# Mutating an antibody Fv against phosphotransferase system component IIB

The starting design was an antibody Fv that sat with both chains against phosphotransferase system component IIB from Halobacteria.

Target sequence: MTTKNILVVCGTSVATSTVVKEALKEKLPERGLDIGTIAKAKATEAPGKVSSGNFDLIVTTTQLNQDKFDIPVIHTTAFMTGIGQDEVLDDIAAALED

Starting Fv: VH: QVQLQESGPGLVKPSETLSLTCTVSGFSVSGRFLHWVRQAPGKGLEWLGVIHFEDRTKYNTPFTSRLTISVDTSKNQFSLKLSSVTAADTAVYYCAKGNFLAFDHWGQGTLVTVSS VL: EIVLTQSPDFQSVTPKEKVTITCRASQSVGNNLHWYQQKPDQSPKLLIKHIWYLESGIPSRFSGSGSGTDFTLTINSLEAEDAATYYCQQHQNGRTTFGQGTKLEIK

The heavy chain lay mainly along the target's acidic C-terminal helix and tail, while the light chain covered target K68 to V73 and reached D91. Numbering is sequential along each chain. All structures and binding effects here were computed, and none was checked experimentally. Each candidate was compared with its parent, the best design at that point.

## Heavy R32A

Heavy R32 in CDR-H1 touched target E97 and hydrogen-bonded to the D98 backbone. Per the predictions, R32A appeared to compromise binding. The candidate could not be placed reliably, but alanine presumably lacked the reach and charge to hold the acidic tail.

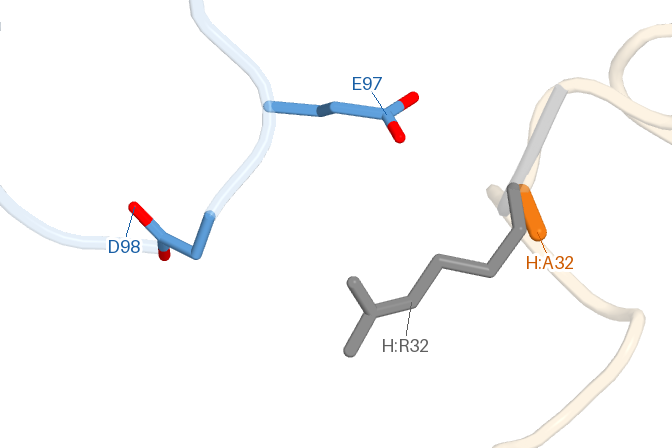
Heavy R32A near target E97 and D98, with the old side chain gray, the new one orange and target residues blue. The close-ups each come from a single predicted structure, whose polar contacts are dashed; a bond that most other predictions lack is treated as absent in the text.

## Light Y53E

Light Y53 in CDR-L2 rested against target F69 and D70. The predicted outcome of Y53E for target engagement was a large loss. No dependable pose emerged, though repulsion between glutamate and target D70 was a plausible cause.

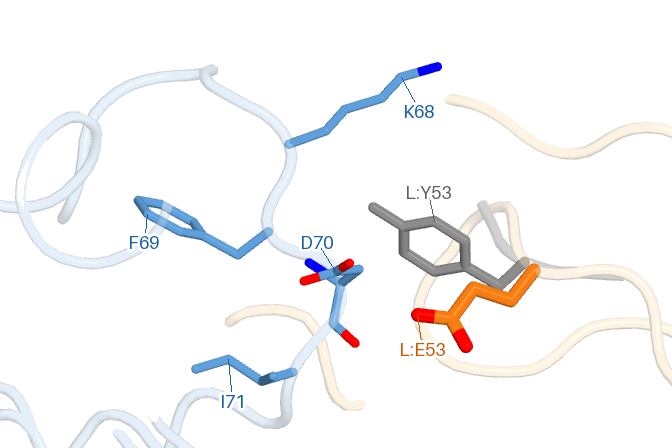
Light Y53E beside target K68, F69, D70 and I71.

## Light T96W

Light T96 in CDR-L3 had no consistent target contact. The T96W candidate was expected to bind far more tightly than the parent, and replaced it.

Tryptophan met target A94, probably filling space that threonine left open. Heavy F100 gained contacts with target L96 and E97, including a backbone hydrogen bond, while heavy F33 left target D90 and heavy K58 lost its salt bridge to target E87.

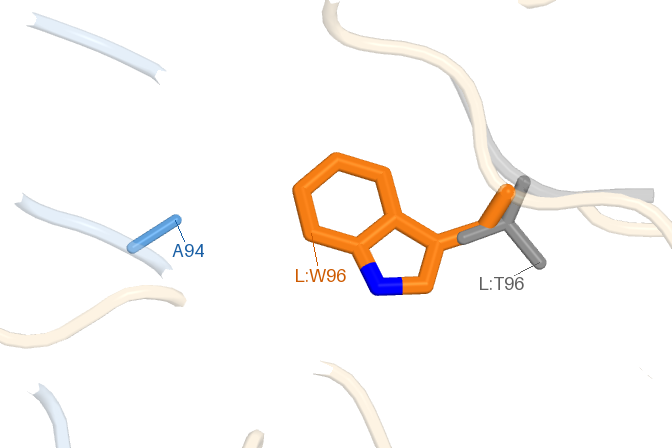
Light T96W at target A94, with the old binder overlaid on the new pose.

## Heavy R32N

Heavy R32 now formed a salt bridge with target E97. In this parent, R32N sharply decreased predicted affinity. The pose was uncertain, but asparagine, like alanine, is shorter and uncharged, suggesting that the tail favored a long, positive partner.

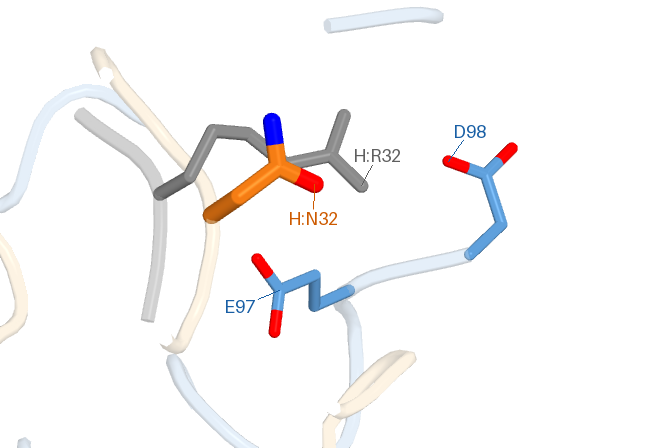
Heavy R32N overlaid on the parent's pose near target E97 and D98.

## Light N31Y

Light N31 in CDR-L1 hydrogen-bonded to the target backbone at F69, I71 and V73. In the modelling, N31Y appeared to compromise binding severely. No convincing complex resulted, and tyrosine probably could not replace a compact amide that both donates and accepts hydrogen bonds.

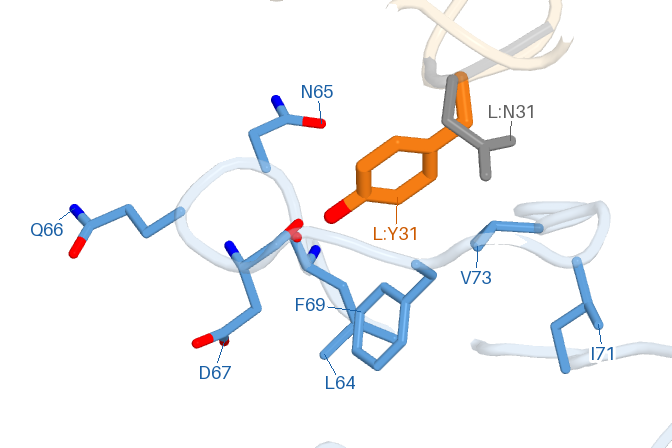
Light N31Y overlaid on the parent's pose near target F69, I71 and V73.

## Heavy F33P

Heavy F33 in CDR-H1 covered target A93, A94 and E97, and its backbone hydrogen-bonded to E97. The computed outcome of F33P was a major loss of binding. Its placement was unresolved, but proline lacks both an aromatic ring and a backbone NH, and either could have mattered.

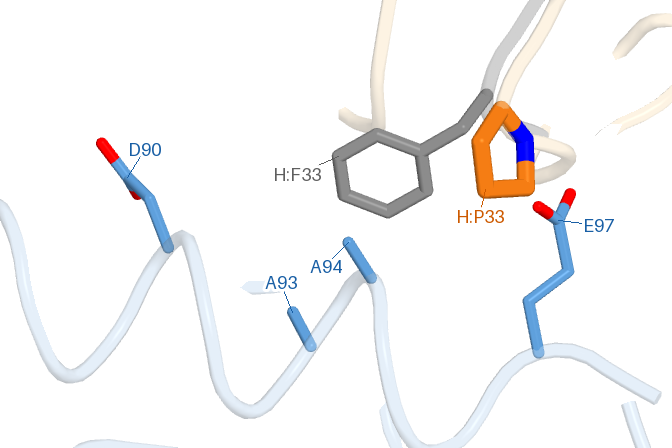
Heavy F33P overlaid on the parent's pose near target A93, A94 and E97.

## Light G30S

Light G30 in CDR-L1 only grazed target N65. The G30S candidate was predicted to bind more tightly and became the parent, retaining light T96W. Serine reached target V73, so a little extra packing against that strand may explain the gain.

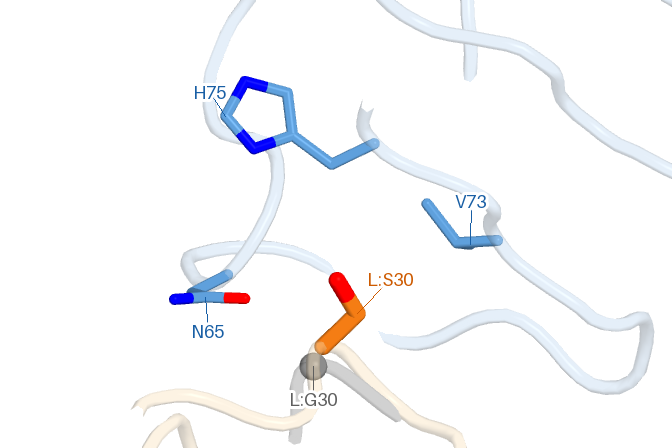
Light G30S beside target N65, V73 and H75.

## Heavy G98Y

Heavy G98 in CDR-H3 made only glancing contact with target E97 and D98. Within this loop, G98Y greatly decreased predicted affinity. There was no trustworthy pose to inspect, though the ring may have crowded a spot suited to glycine.

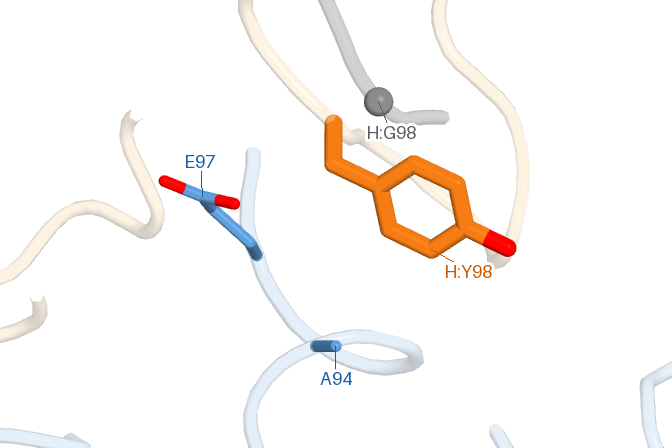
Heavy G98Y near target A94 and E97.

## Heavy L101F

Heavy L101 in CDR-H3 sat against target A94 and A95. Per the calculations, L101F appeared to weaken binding badly. The binding geometry was left uncertain. Both residues are hydrophobic, so the larger, flatter ring was likely a poor fit against the helix.

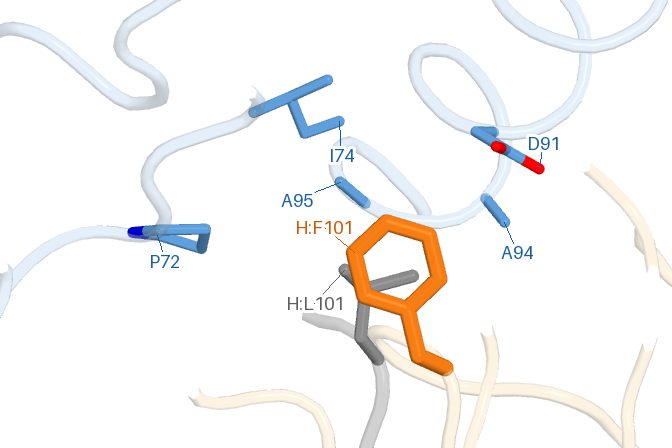
Heavy L101F among target P72, I74, D91, A94 and A95.

## Heavy F33R

Heavy F33 still lay over target A93, A94 and E97. The modelled outcome of F33R was a steep loss of binding, with no reliable placement. Despite the nearby acids, arginine fared poorly as proline had, suggesting that the target's alanines favored phenylalanine's nonpolar face.

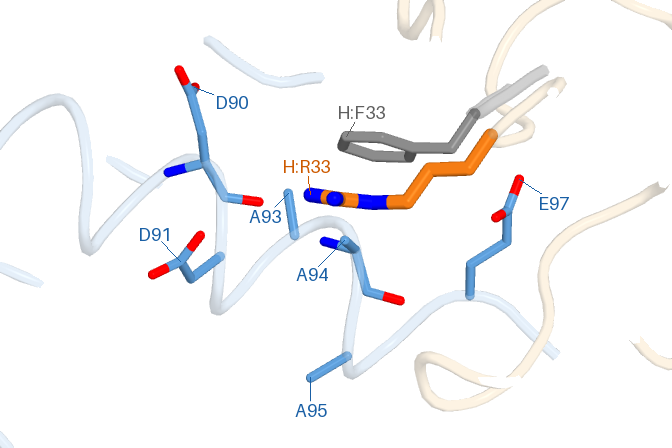
Heavy F33R overlaid on the parent's pose near target D90, A93, A94 and E97.

## Heavy F100K

Heavy F100 in CDR-H3 touched target P72 and L96 through D98, with a backbone-to-backbone hydrogen bond to E97. The F100K candidate was expected to bind more tightly, and the mutation joined light T96W/G30S in the parent.

Lysine kept that bond and the P72 contact and added a salt bridge to target D98, which probably outweighed the like charge of nearby target K4. Heavy N99 also met target D98, and light S28 hydrogen-bonded to target N65.

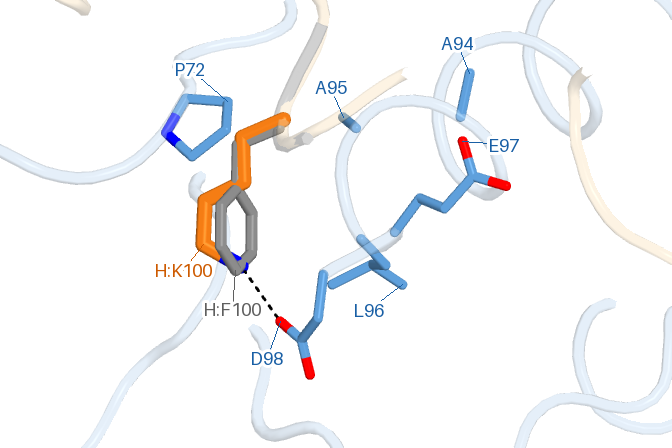
Heavy F100K beside target P72, L96, E97 and D98.

## Heavy N99K

Heavy N99 in CDR-H3 leaned against target D98. Within the Fv, N99K left predicted affinity about the same and was not kept. Lysine touched the same residue without forming a salt bridge, which may be why its charge added nothing.

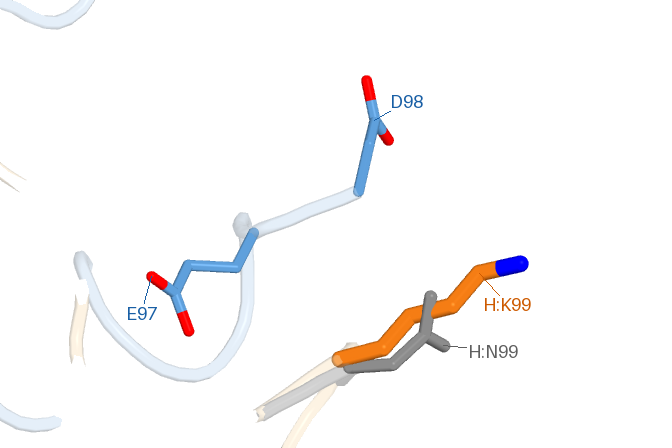
Heavy N99K near target E97 and D98.

## Heavy G98R

Heavy G98 still only brushed target E97 and D98. Per the predictions, G98R appeared to compromise binding severely.

Arginine contacted target A94, hydrogen-bonded to its backbone and formed a salt bridge with E97, while light N93 gained a bond to target D91. However, heavy H52, heavy K97 and light S28 lost their contacts with target D90, D98 and N65, respectively. As with tyrosine, bulk here may have disturbed the surrounding fit.

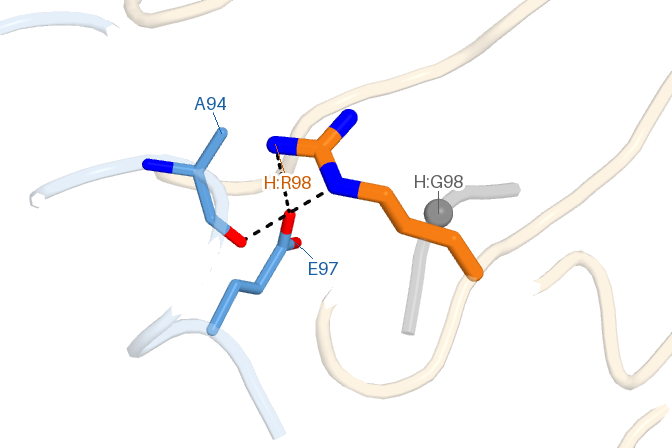
Heavy G98R near target A94 and E97.

## Light N32W

Light N32 in CDR-L1 hydrogen-bonded to the target V73 backbone. The predicted outcome of N32W for engagement was a large loss.

Tryptophan traded that bond for contact with target P72. New hydrogen bonds appeared elsewhere, but light S28, light S30 and heavy K100 lost their hold on target N65, V73 and P72, respectively. The ring probably displaced a closely fitted loop.

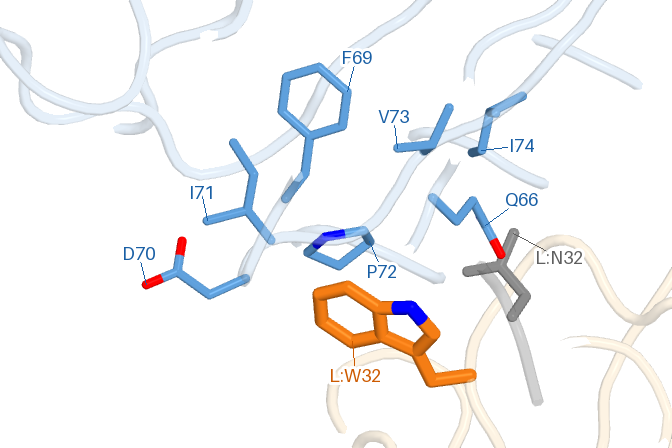
Light N32W beside target D70, P72 and V73.

## Light Y53T

Light Y53 still contacted target F69 and D70. The Y53T candidate was expected to bind about as well as the parent, which stayed. Threonine only skimmed target D70, light W52 gained a hydrogen bond to it, and heavy K100 left target P72. The ring thus seemed dispensable, pointing to charge as glutamate's earlier problem.

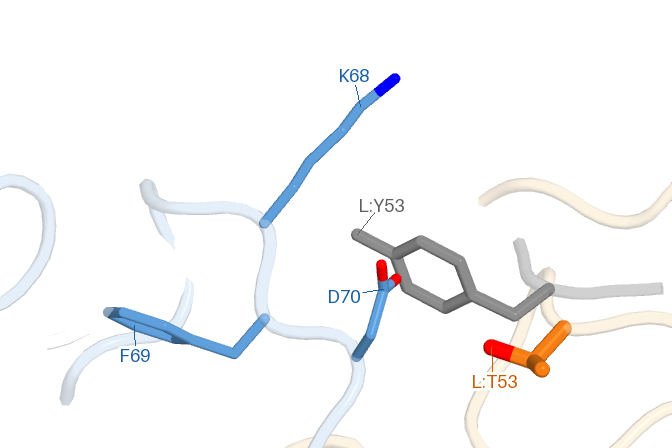
Light Y53T beside target K68, F69 and D70.

## Light N31Y in the updated parent

Light N31 retained its bonds to the target backbone and touched P72 and V73. In this background, N31Y decreased predicted affinity.

Tyrosine lay along target D70 to P72 and bonded to the D70 backbone instead. The heavy chain gained contacts with target E30 and D90, but the same neighboring contacts vanished as with light N32W. The added packing apparently could not replace asparagine's hydrogen bonds.

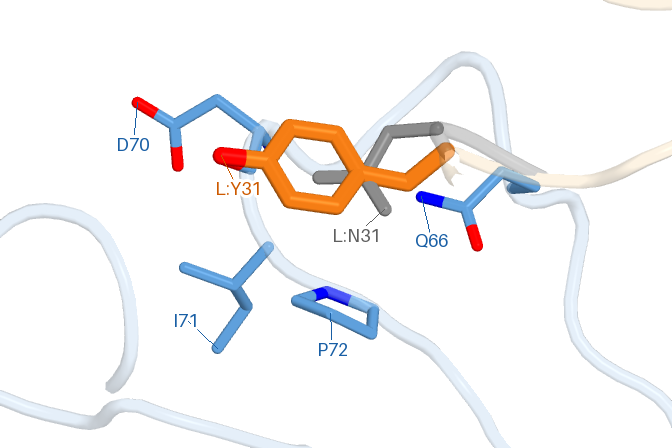
Light N31Y near target D70, I71 and P72, with the old binder overlaid on the new pose.

## Light S30W

Light S30 rested against target V73. In the modelling, S30W appeared neutral for binding, so serine stayed. Tryptophan spread across target T60, Q63, L64, V73 and H75, but heavy K100 lost target P72 and light S28 lost target N65. The gains and losses may have cancelled.

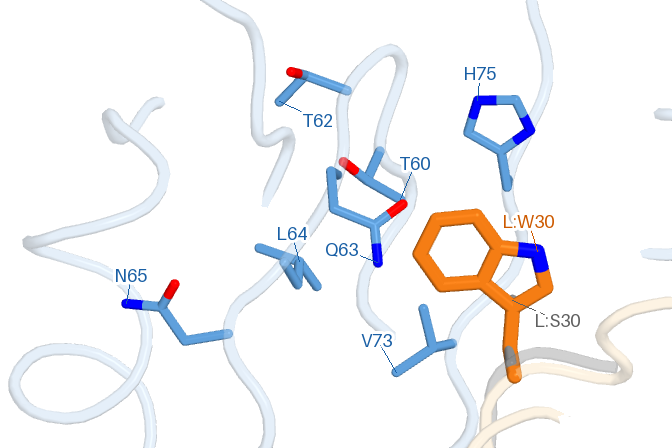
Light S30W among target T60, Q63, L64, V73 and H75.

## Heavy F53D

Heavy F53 in CDR-H2 touched target R31 and D90. The computed outcome of F53D was essentially no change in binding, and it was not kept. Aspartate made no lasting contact, suggesting that the ring had contributed little.

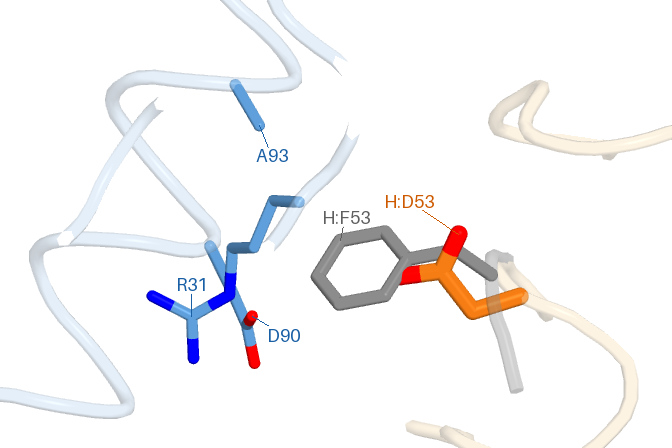
Heavy F53D near target R31, D90 and A93.

## The resulting design and what the target favored

The best design combined light G30S/T96W with heavy F100K. It had a confidently modelled interface and was predicted to bind far better than the start.

Final Fv: VH: QVQLQESGPGLVKPSETLSLTCTVSGFSVSGRFLHWVRQAPGKGLEWLGVIHFEDRTKYNTPFTSRLTISVDTSKNQFSLKLSSVTAADTAVYYCAKGNKLAFDHWGQGTLVTVSS VL: EIVLTQSPDFQSVTPKEKVTITCRASQSVSNNLHWYQQKPDQSPKLLIKHIWYLESGIPSRFSGSGSGTDFTLTINSLEAEDAATYYCQQHQNGRWTFGQGTKLEIK

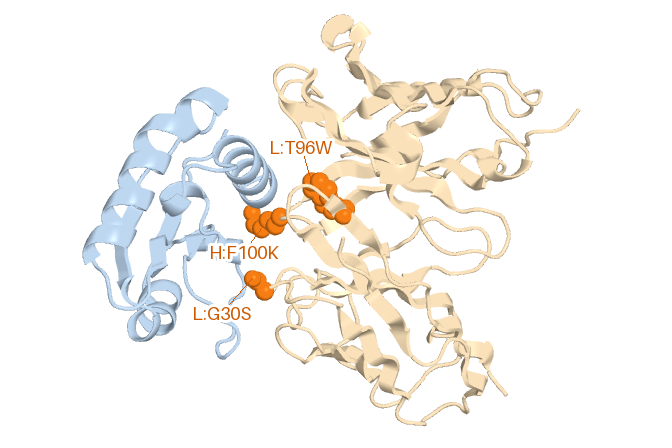
The final complex, with the target pale blue, the binder pale orange and side chains that differ from the start as orange spheres.

The predictions favored nonpolar cover for target A93 to A95, supplied by heavy F33, heavy L101 and light W96. For the acidic tail at target E97 and D98, they favored long, positive side chains able to form salt bridges, at heavy positions 32 and 100. Along target F69 to V73, they preferred asparagines at light 31 and 32 to bond to the backbone, plus a side chain at light 30, where serine sufficed.

Heavy 53, heavy 99 and light 53 each tolerated a substitution. The changes to avoid, according to the predictions, were bulk at heavy G98, aromatic rings at light 31, light 32 or heavy 101, short neutral residues at heavy 32, proline or arginine at heavy 33, and an acid at light 53, beside target D70.